Mutating an antibody Fv against a dihydroneopterin aldolase/epimerase domain

The starting design was an antibody Fv seated on a mostly helical surface of a dihydroneopterin aldolase/epimerase domain-containing protein from Candidatus Mesenet. All structures and binding outcomes here were predicted from computer-built interfaces, and none was measured.

Target sequence: MQKIRIKNLPAYAKIGCYNWEKVITQKLLITVIISINVGAANINAPVVDYYEFSQDIKSFAQGCECNFLEEMAKKLLDYIMLNDKILHCYLQILKPSALDGVGEVSVIIEK

Starting design: VH: DVQLQESGPSLVKPSQTLSLTCSVTGDSITRGRSSWIRKFPGNRLEYMGYVYYTGSHGYNPSLKSRISITRDTSKNQYYLDLNSVTTEDTATYYCANNDDGYWGQGTLVTVSA VL: DIVLTQSPATLSVTPGNSVSLSCRASQSLGNALHWYQQKSHESPRLLIKFASQLESGIPSRFSGSGSGTDFTLSINSVETEDFGMYFCQQGVPGIRTFGGGTKLEIK

The two are predicted to dock like this:
């Protein structure tokens, strides 16, 4: 079993309930840790290409017009787990504060 | 404006290799995936495969080892090679970029003896 | 392989009326379903991504709905420029697949 971590992948998405949030993209930082079964692959077959995987995550998040980080996290986790080679996925979506470094909010979900 | 242009032969003989080039202007092929899609007579679309600028790629299992998709980022181009063609490979071939958001005009390739 | 079944195969409509096109997936896609339009002698054009997200520059009379296995493209008040082929595409990671298409034609 192999684990792949992608840390702080930037994605720009419309997120939130306010009218301005529905029209302006906001920067999110996505961290993913996946567990994959490498024992089933032949010697010439990559199990998961991490560049391809990161682009799929970014594209999905940027296309998701969600009201809540929790909603986006659930949808993105369900999307990631459509790949049957992935045994377990830890997902964090961080919404950096617009206030001068006054803490950050993130949602963490796994399955 | 992003524009894609397919180029290559319009007629290929059975058992030969079909080779096509997609030239992209107005955007870089480093932005998202670059793919090849074909449309058969009768309006059936088939996604053939894709490549990222890193060389990472995926191919439709129905094409198996017959297909190769490569790129040249310095020319902002990517390529399709389809080996051992038959008349069933007669189709209009499209290139698409930026996660299939931009498409070329398509090029008809006929496979005939 | 994920199979997409589009229905009806052909839909005849008088301009000004509204229509709905169906796409059914052989397994759950979540919301990873995209819609394309292809008019005669043109390339496919992305209309809607992720089931319901209208692409920039696409008229608001187009809308998408559904999740899981059942998806619908709706056109409110069809215009003459809307006639042509409509395809759904599953957007699950990896190789995409297309539905068989629905031909929208003038009644």
């Amino acid at each position: 079993m192999q684990k792949i971590r992608i840390k702080n992948l930037p994605a720009y998405a419309k997120i939130g309930c306010y009218n301005w949030e529905k029209v302006i993209t906001q920067k999110l930082l996505i961290t993913v840790i996946i567990s994959i079964n490498v024992g089933a692959a032949n010697i010439n077959a990559p199990v998961v290409d991490y560049y391809e995987f990161s682009q799929d995550i970014k594209s999905f998040a940027q296309g998701c017009e969600c009201n809540f980080l929790e909603e986006m996290a659930k949808k993105l986790l369900d999307y990631i787990m459509l790949n049957d080679k992935i045994l377990h996925c830890y997902l964090q979506i961080l919404k950096p504060s617009a206030l001068d470094g006054v803490g950050e909010v993130s949602v963490i979900i796994e399955k | 404006d992003v524009q894609l242009q397919e180029s290559g032969p319009s007629l290929v003989k059975p058992s030969q290799t079909l080779s096509l080039t997609c030239s992209v202007t107005g955007d870089s092929i480093t932005r998202g995936r670059s793919s090849w899609i074909r449309k058969f007579p009768g309006n059936r679309l088939e996604y053939m495969g894709y490549v990222y600028y890193t060389g990472s790629h995926g191919y439709n299992p129905s094409l198996k080892s017959r297909i190769s998709i490569t790129r040249d980022t310095s020319k902002n181009q990517y390529y399709l090679d389809l080996n051992s063609v038959t008349t069933e490979d007669t189709a209009t071939y499209y290139c698409a970029n930026n996660d299939d958001g931009y498409w070329g005009q398509g090029t008809l390739v006929t496979v005939s003896a | 392989d994920i199979v997409l079944t589009q229905s009806p195969a052909t839909l005849s409509v008088t301009p000004g009326n509204s229509v709905s096109l169906s796409c059914r997936a052989s397994q759950s896609l979540g919301n990873a379903l995209h819609w394309y339009q292809q008019k005669s002698h043109e390339s496919p054009r992305l209309l809607i991504k992720f089931a319901s997200q209208l692409e920039s520059g696409i008229p608001s009379r187009f809308s998408g709905s559904g999740s899981g296995t059942d998806f619908t493209l709706s056109i409110n008040s069809v215009e003459t420029e809307d006639f042509g082929m409509y395809f759904c595409q599953q957007g699950v990671p990896g190789i995409r697949t297309f539905g068989g298409g629905t031909k929208l034609e003038i009644k």

Residues are numbered sequentially along each chain, and antibody residues are marked heavy or light. The heavy chain faced an acidic stretch of the target. In CDR-H2, heavy Y50 and S56 hydrogen-bonded to target E52 and D49, respectively, while heavy Y52, Y53 and T54 gathered around target Y51. Heavy R33 in CDR-H1 formed a salt bridge with target D56. The light chain covered a more hydrophobic patch made of target F60, Y79 and L82, and reached the backbone of target G63. This design was the first lead, and each candidate was made from the current lead and compared with it.

Light F50N, in CDR-L2, was assessed first, and the candidate was predicted to underperform the starting design by a wide margin. The phenylalanine had rested against target F60, ring against ring. Asparagine is smaller and polar, so it probably could not replace that hydrophobic contact. The candidate could not be placed reliably on the target, which left its new contacts unknown.

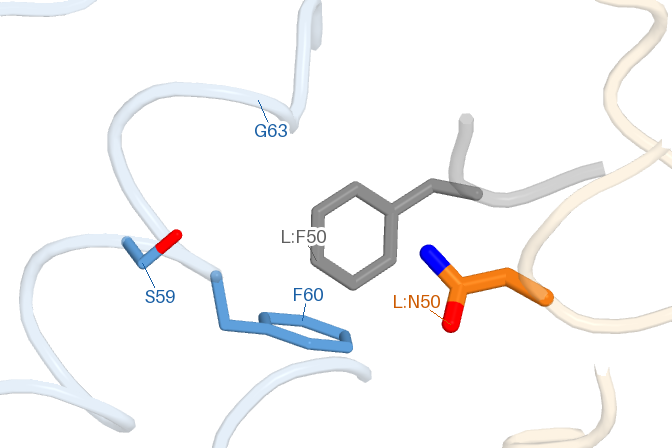
Light F50N beside target S59, F60 and G63, with the old side chain in gray, the new one in orange and target residues in blue. In every panel, a dashed line is a polar contact in that particular model; only those that persist from model to model count as bonds in the text.

Modeling suggested that heavy S56N, in CDR-H2, loosened binding relative to the current lead. Serine had donated a hydrogen bond to target D49. Asparagine can also donate one, but its greater length and different geometry may have fitted this spot poorly. No dependable pose emerged to confirm that explanation.

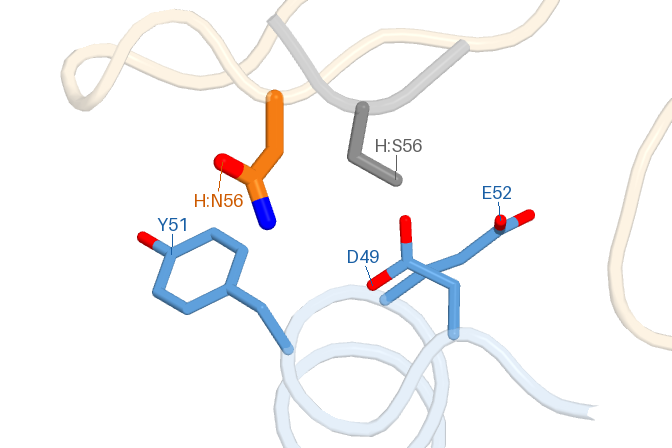
Heavy S56N with target D49, Y51 and E52.

A quick look at light F50Y suggested that it hurt predicted binding. Tyrosine kept the kind of ring that had met target F60 and added a hydroxyl, which can be costly to bury without a partner. The pose was again uncertain, but the penalty was milder than with asparagine, consistent with a site that prefers a wholly nonpolar ring.

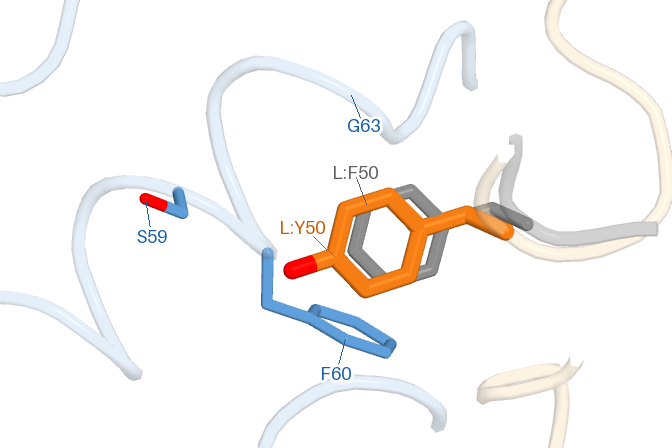
Light F50Y with target S59, F60 and G63.

Light N31I, in CDR-L1, probably left the antibody binding far more tightly, according to the model. Both side chains lay against target F60, but isoleucine offered that ring a hydrocarbon surface in place of a polar amide, a likely source of the gain. Elsewhere, light P93 came into contact with target D56, heavy R33 lost its salt bridge to that residue, and light Q53 lost its hydrogen bond to target G63. A design can thus improve while giving up polar contacts. This candidate became the current lead.

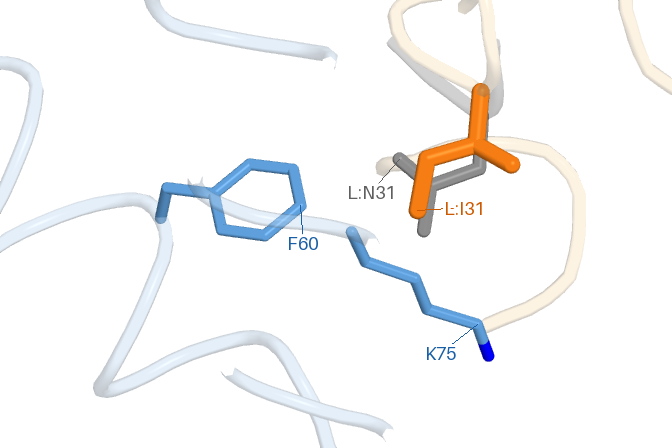
Light N31I with target F60 and K75.

Next under evaluation was light G94S, in CDR-L3, and the result was a much looser predicted binder than the current lead. Glycine had only grazed target E52. Serine made no lasting contact, and neighboring light P93 came away from target D56. Glycine allows backbone angles that other residues find difficult, so it may have been needed to shape the loop, though the contacts alone hardly explained so large a loss.

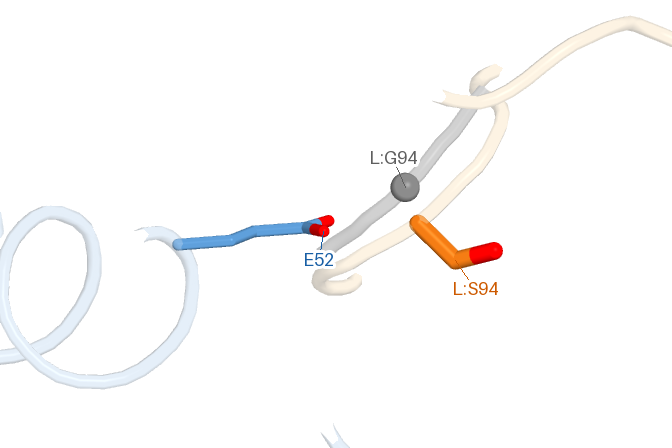
Light G94S with target E52.

When light Q53N, in CDR-L2, was assessed, it outperformed the current lead in the prediction. Glutamine had been lying against target G63 and E65 without its original hydrogen bond. Asparagine, shorter by one methylene, restored the bond to the backbone of target G63 and still touched target E65. The shorter side chain presumably held its amide at a better distance. It was carried forward alongside light N31I.

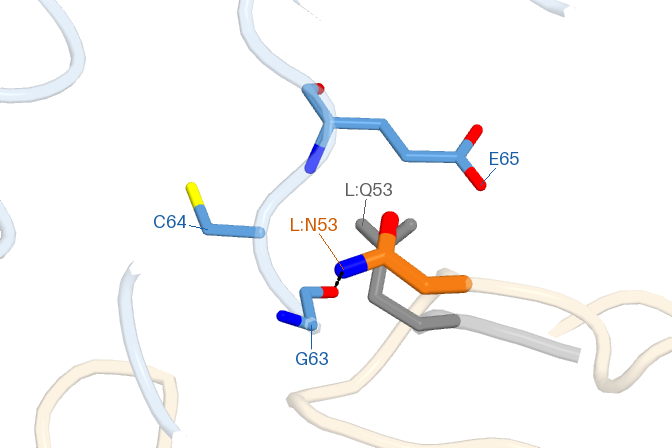
Light Q53N with target G63, C64 and E65.

The modeled complex suggested that light P93R, in CDR-L3, weakened binding. Proline had nestled against target D56 and Y79, whereas arginine merely brushed target L82. A positive charge might look attractive near an aspartate, but no salt bridge formed. The mutation gave up close packing and perhaps also the stiffness that proline lends a loop.

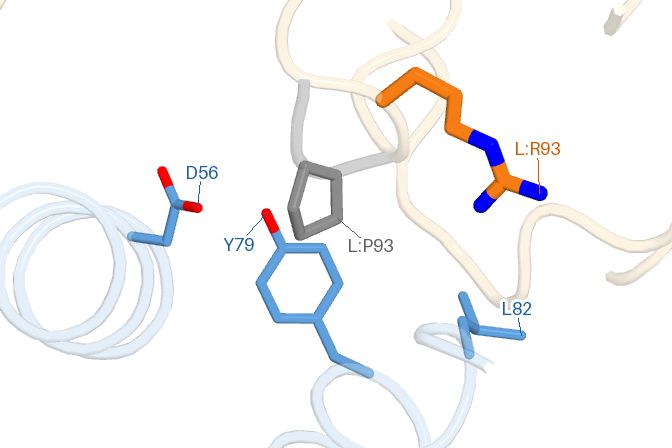
Light P93R with target D56, Y79 and L82.

On a quick pass, heavy Y52N, in CDR-H2, seemed to hurt predicted binding badly. The tyrosine had spanned target Y51, E52 and Q55. Asparagine stayed against target E52 and found a hydrogen bond to target D49, but the antibody shifted. Heavy Y50 lost its hold on target E52, and heavy T54 left target Y51. Heavy R33 gained a salt bridge with target E52, while heavy D99 moved close to the like charge of target D56. The large ring had apparently helped to seat the whole loop.

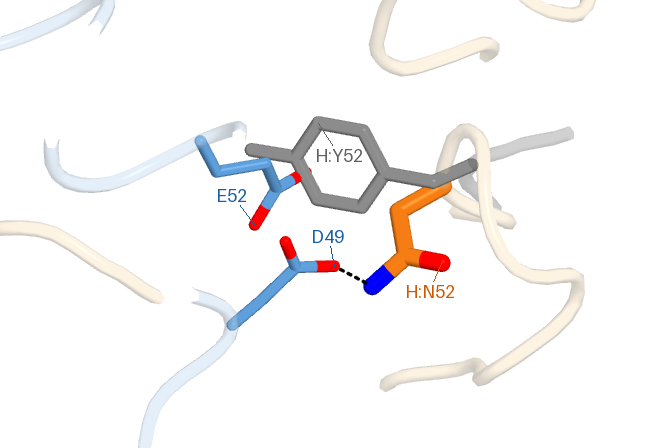
Heavy Y52N with target D49 and E52, the earlier antibody overlaid on the new pose.

Heavy Y52F probably left predicted binding about as tight as before. Phenylalanine covered target Y51, E52 and Q55 just as tyrosine had, which suggested that the ring did the work and the hydroxyl added little. The current lead kept its tyrosine.

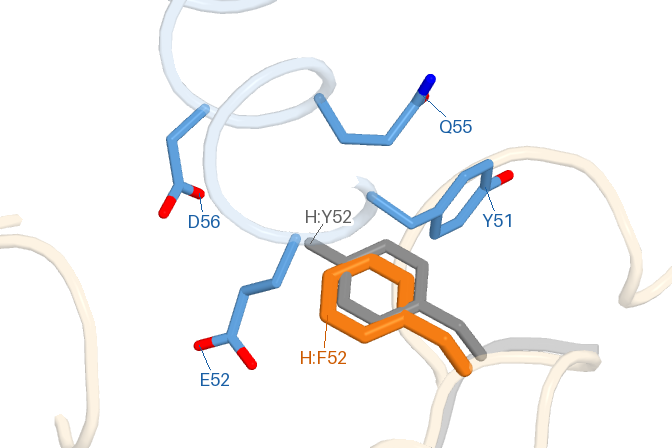
Heavy Y52F with target Y51, E52, Q55 and D56.

The next mutation evaluated was light G30I, in CDR-L1, and it gave a tighter predicted binder than the current lead. Glycine had made no stable contact with the target. Isoleucine reached target F60, K75, D78 and Y79, and adjacent light I31 now touched target C64 as well. The new side chain likely filled unused space between the aromatic rings and the carbon portions of the charged residues. It joined light N31I + Q53N in the current lead.

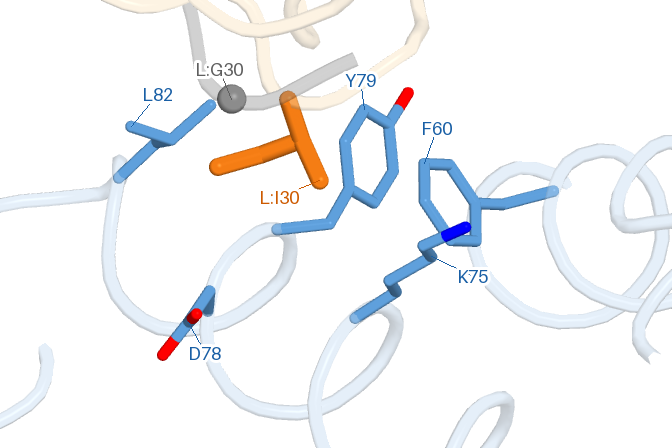
Light G30I with target F60, K75, D78, Y79 and L82.

Heavy Y53S, in CDR-H2, was assessed and was predicted to perform much like the current lead. Tyrosine had leaned on target Y51, while serine had no persistent partner. Heavy R33 meanwhile gained a salt bridge with target E52. Either this ring contributed little or the new salt bridge made up for it. The mutation was not kept.

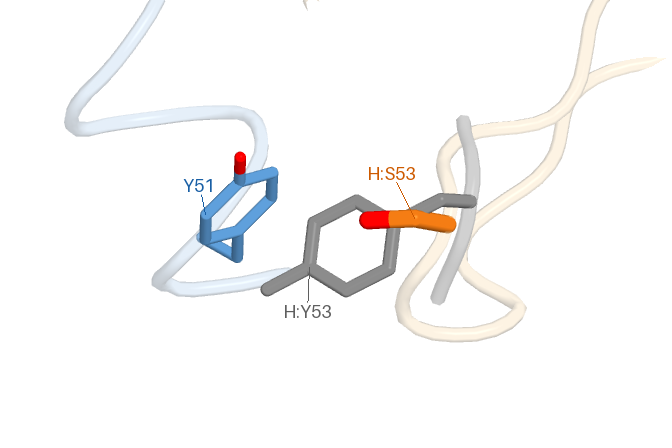
Heavy Y53S with target Y51.

The modeled complex suggested that light I31V left binding essentially unchanged. Isoleucine had touched target F60 and C64, and the shorter valine retained only the contact with F60, while light N53 gained a hydrogen bond to target E65. A compact hydrophobic group against the target's ring seemed to be the main requirement. Isoleucine stayed in the current lead.

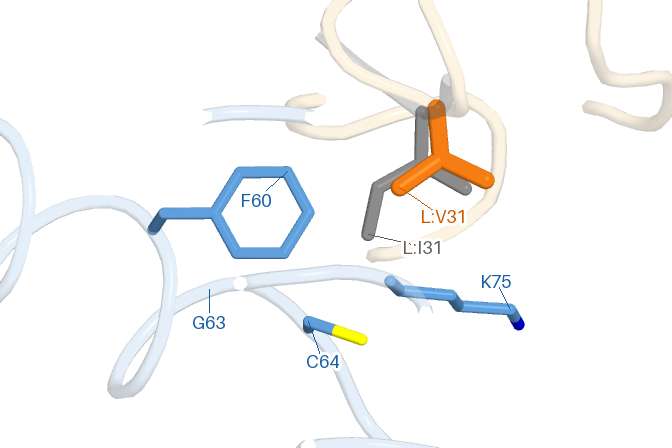
Light I31V with target F60, G63, C64 and K75.

A quick check of light I30V found it about neutral for predicted binding. Valine still met target F60, K75 and D78 but no longer reached target Y79. The smaller branched side chain apparently filled enough of the space, and the current lead was left as it was.

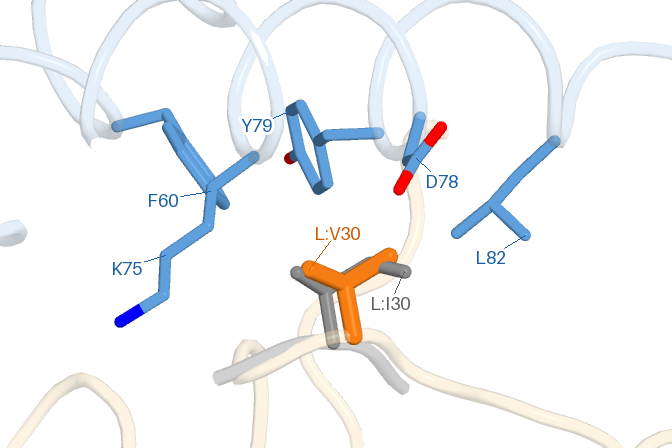
Light I30V with target F60, K75, D78, Y79 and L82.

By the model's estimate, heavy Y52R probably left the antibody binding less tightly. Arginine traded the ring's packing across target Y51, E52 and Q55 for salt bridges with target D49 and E52, and heavy R33 also paired with target E52. However, the pose moved, separating heavy T54 from target Y51, light N53 from target E65 and light P93 from target D56. Matching the acidic surface may explain why arginine fared less badly than asparagine, but charge did not appear to replace the fit of the ring.

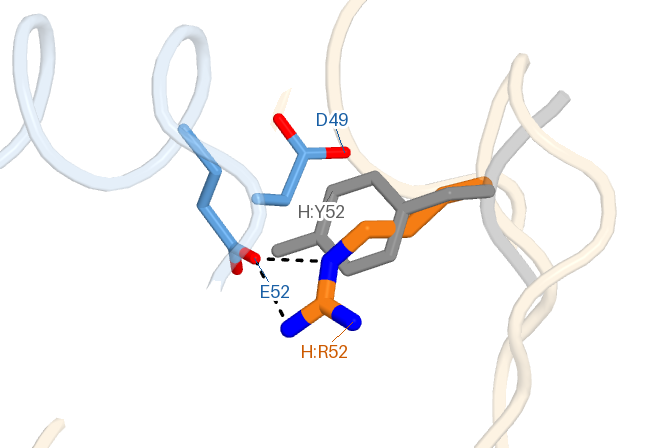
Heavy Y52R with target D49 and E52, the earlier antibody overlaid on the new pose.

Evaluation then turned to light I31Y, which gave a looser predicted binder than the current lead. Tyrosine kept isoleucine's contacts with target F60 and C64 and added target K75, so the contacts did not explain the decline. Since valine had been tolerated and asparagine had done much worse than isoleucine, the position may suit side chains that are both compact and nonpolar.

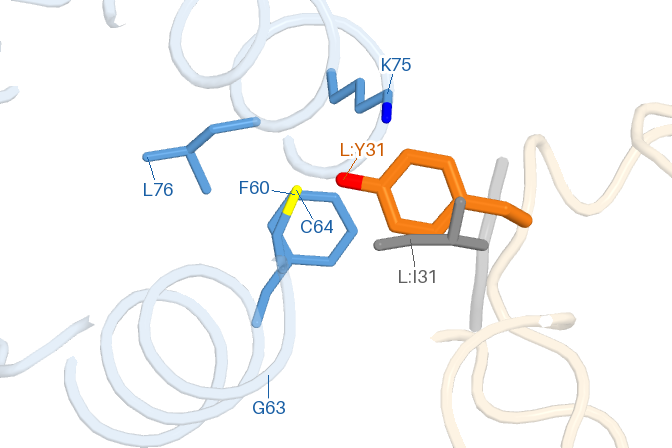
Light I31Y with target F60, G63, C64, K75 and L76.

Light I30E was assessed and was predicted to underperform the current lead. Of isoleucine's packing against target F60, K75, D78 and Y79, glutamate retained only that with K75, and it brought a negative charge close to target D78. Lost hydrophobic contact and charge repulsion probably both contributed.

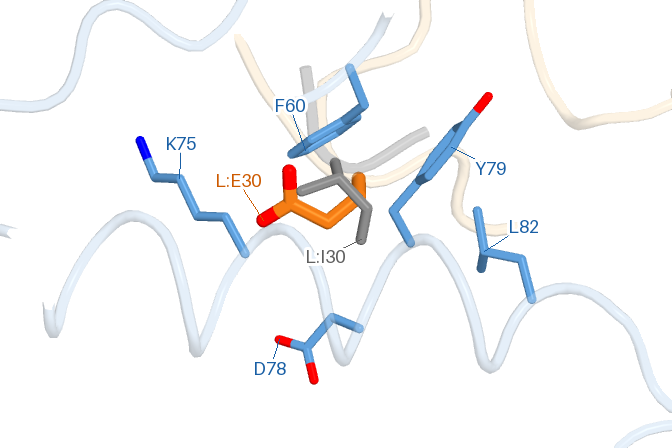
Light I30E with target F60, K75, D78, Y79 and L82.

The best design overall carried light G30I + N31I + Q53N with an unchanged heavy chain. It was predicted to bind far better than the starting design, and its interface was modeled with confidence.

Final design: VH: DVQLQESGPSLVKPSQTLSLTCSVTGDSITRGRSSWIRKFPGNRLEYMGYVYYTGSHGYNPSLKSRISITRDTSKNQYYLDLNSVTTEDTATYYCANNDDGYWGQGTLVTVSA VL: DIVLTQSPATLSVTPGNSVSLSCRASQSLIIALHWYQQKSHESPRLLIKFASNLESGIPSRFSGSGSGTDFTLSINSVETEDFGMYFCQQGVPGIRTFGGGTKLEIK

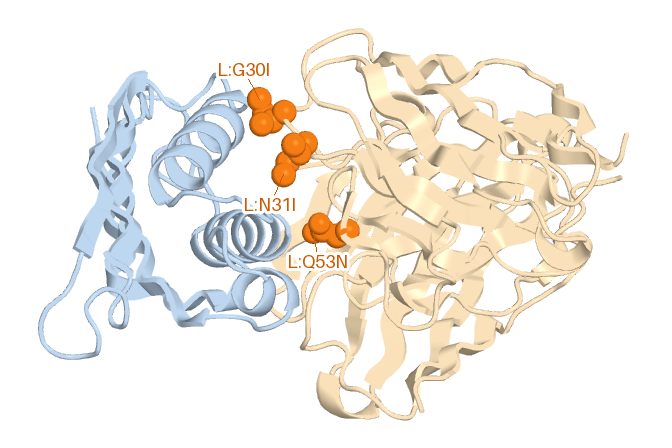
The whole final complex, with the target in pale blue, the antibody in pale orange and the side chains of light G30I + N31I + Q53N as orange spheres.

Against this target, the predictions favored compact hydrophobic side chains around target F60. Isoleucine served at light positions 30 and 31, and valine did about as well at either one, whereas glutamate at 30 and tyrosine at 31 did worse. Light position 50 favored phenylalanine over tyrosine and especially over asparagine. At the edge of that patch, the short amide of light N53 suited the backbone of target G63, and in CDR-L3, light P93 and G94 were better retained than changed to arginine and serine.

On the heavy chain, the predictions favored an aromatic ring at position 52, either tyrosine or phenylalanine, lying across target Y51, E52 and Q55. They preferred serine to asparagine at heavy position 56, near target D49, while the ring at heavy position 53 was dispensable. The main thing to avoid was trading well-fitted packing for polar or charged groups, even where those groups formed new hydrogen bonds or salt bridges with the target's acidic surface.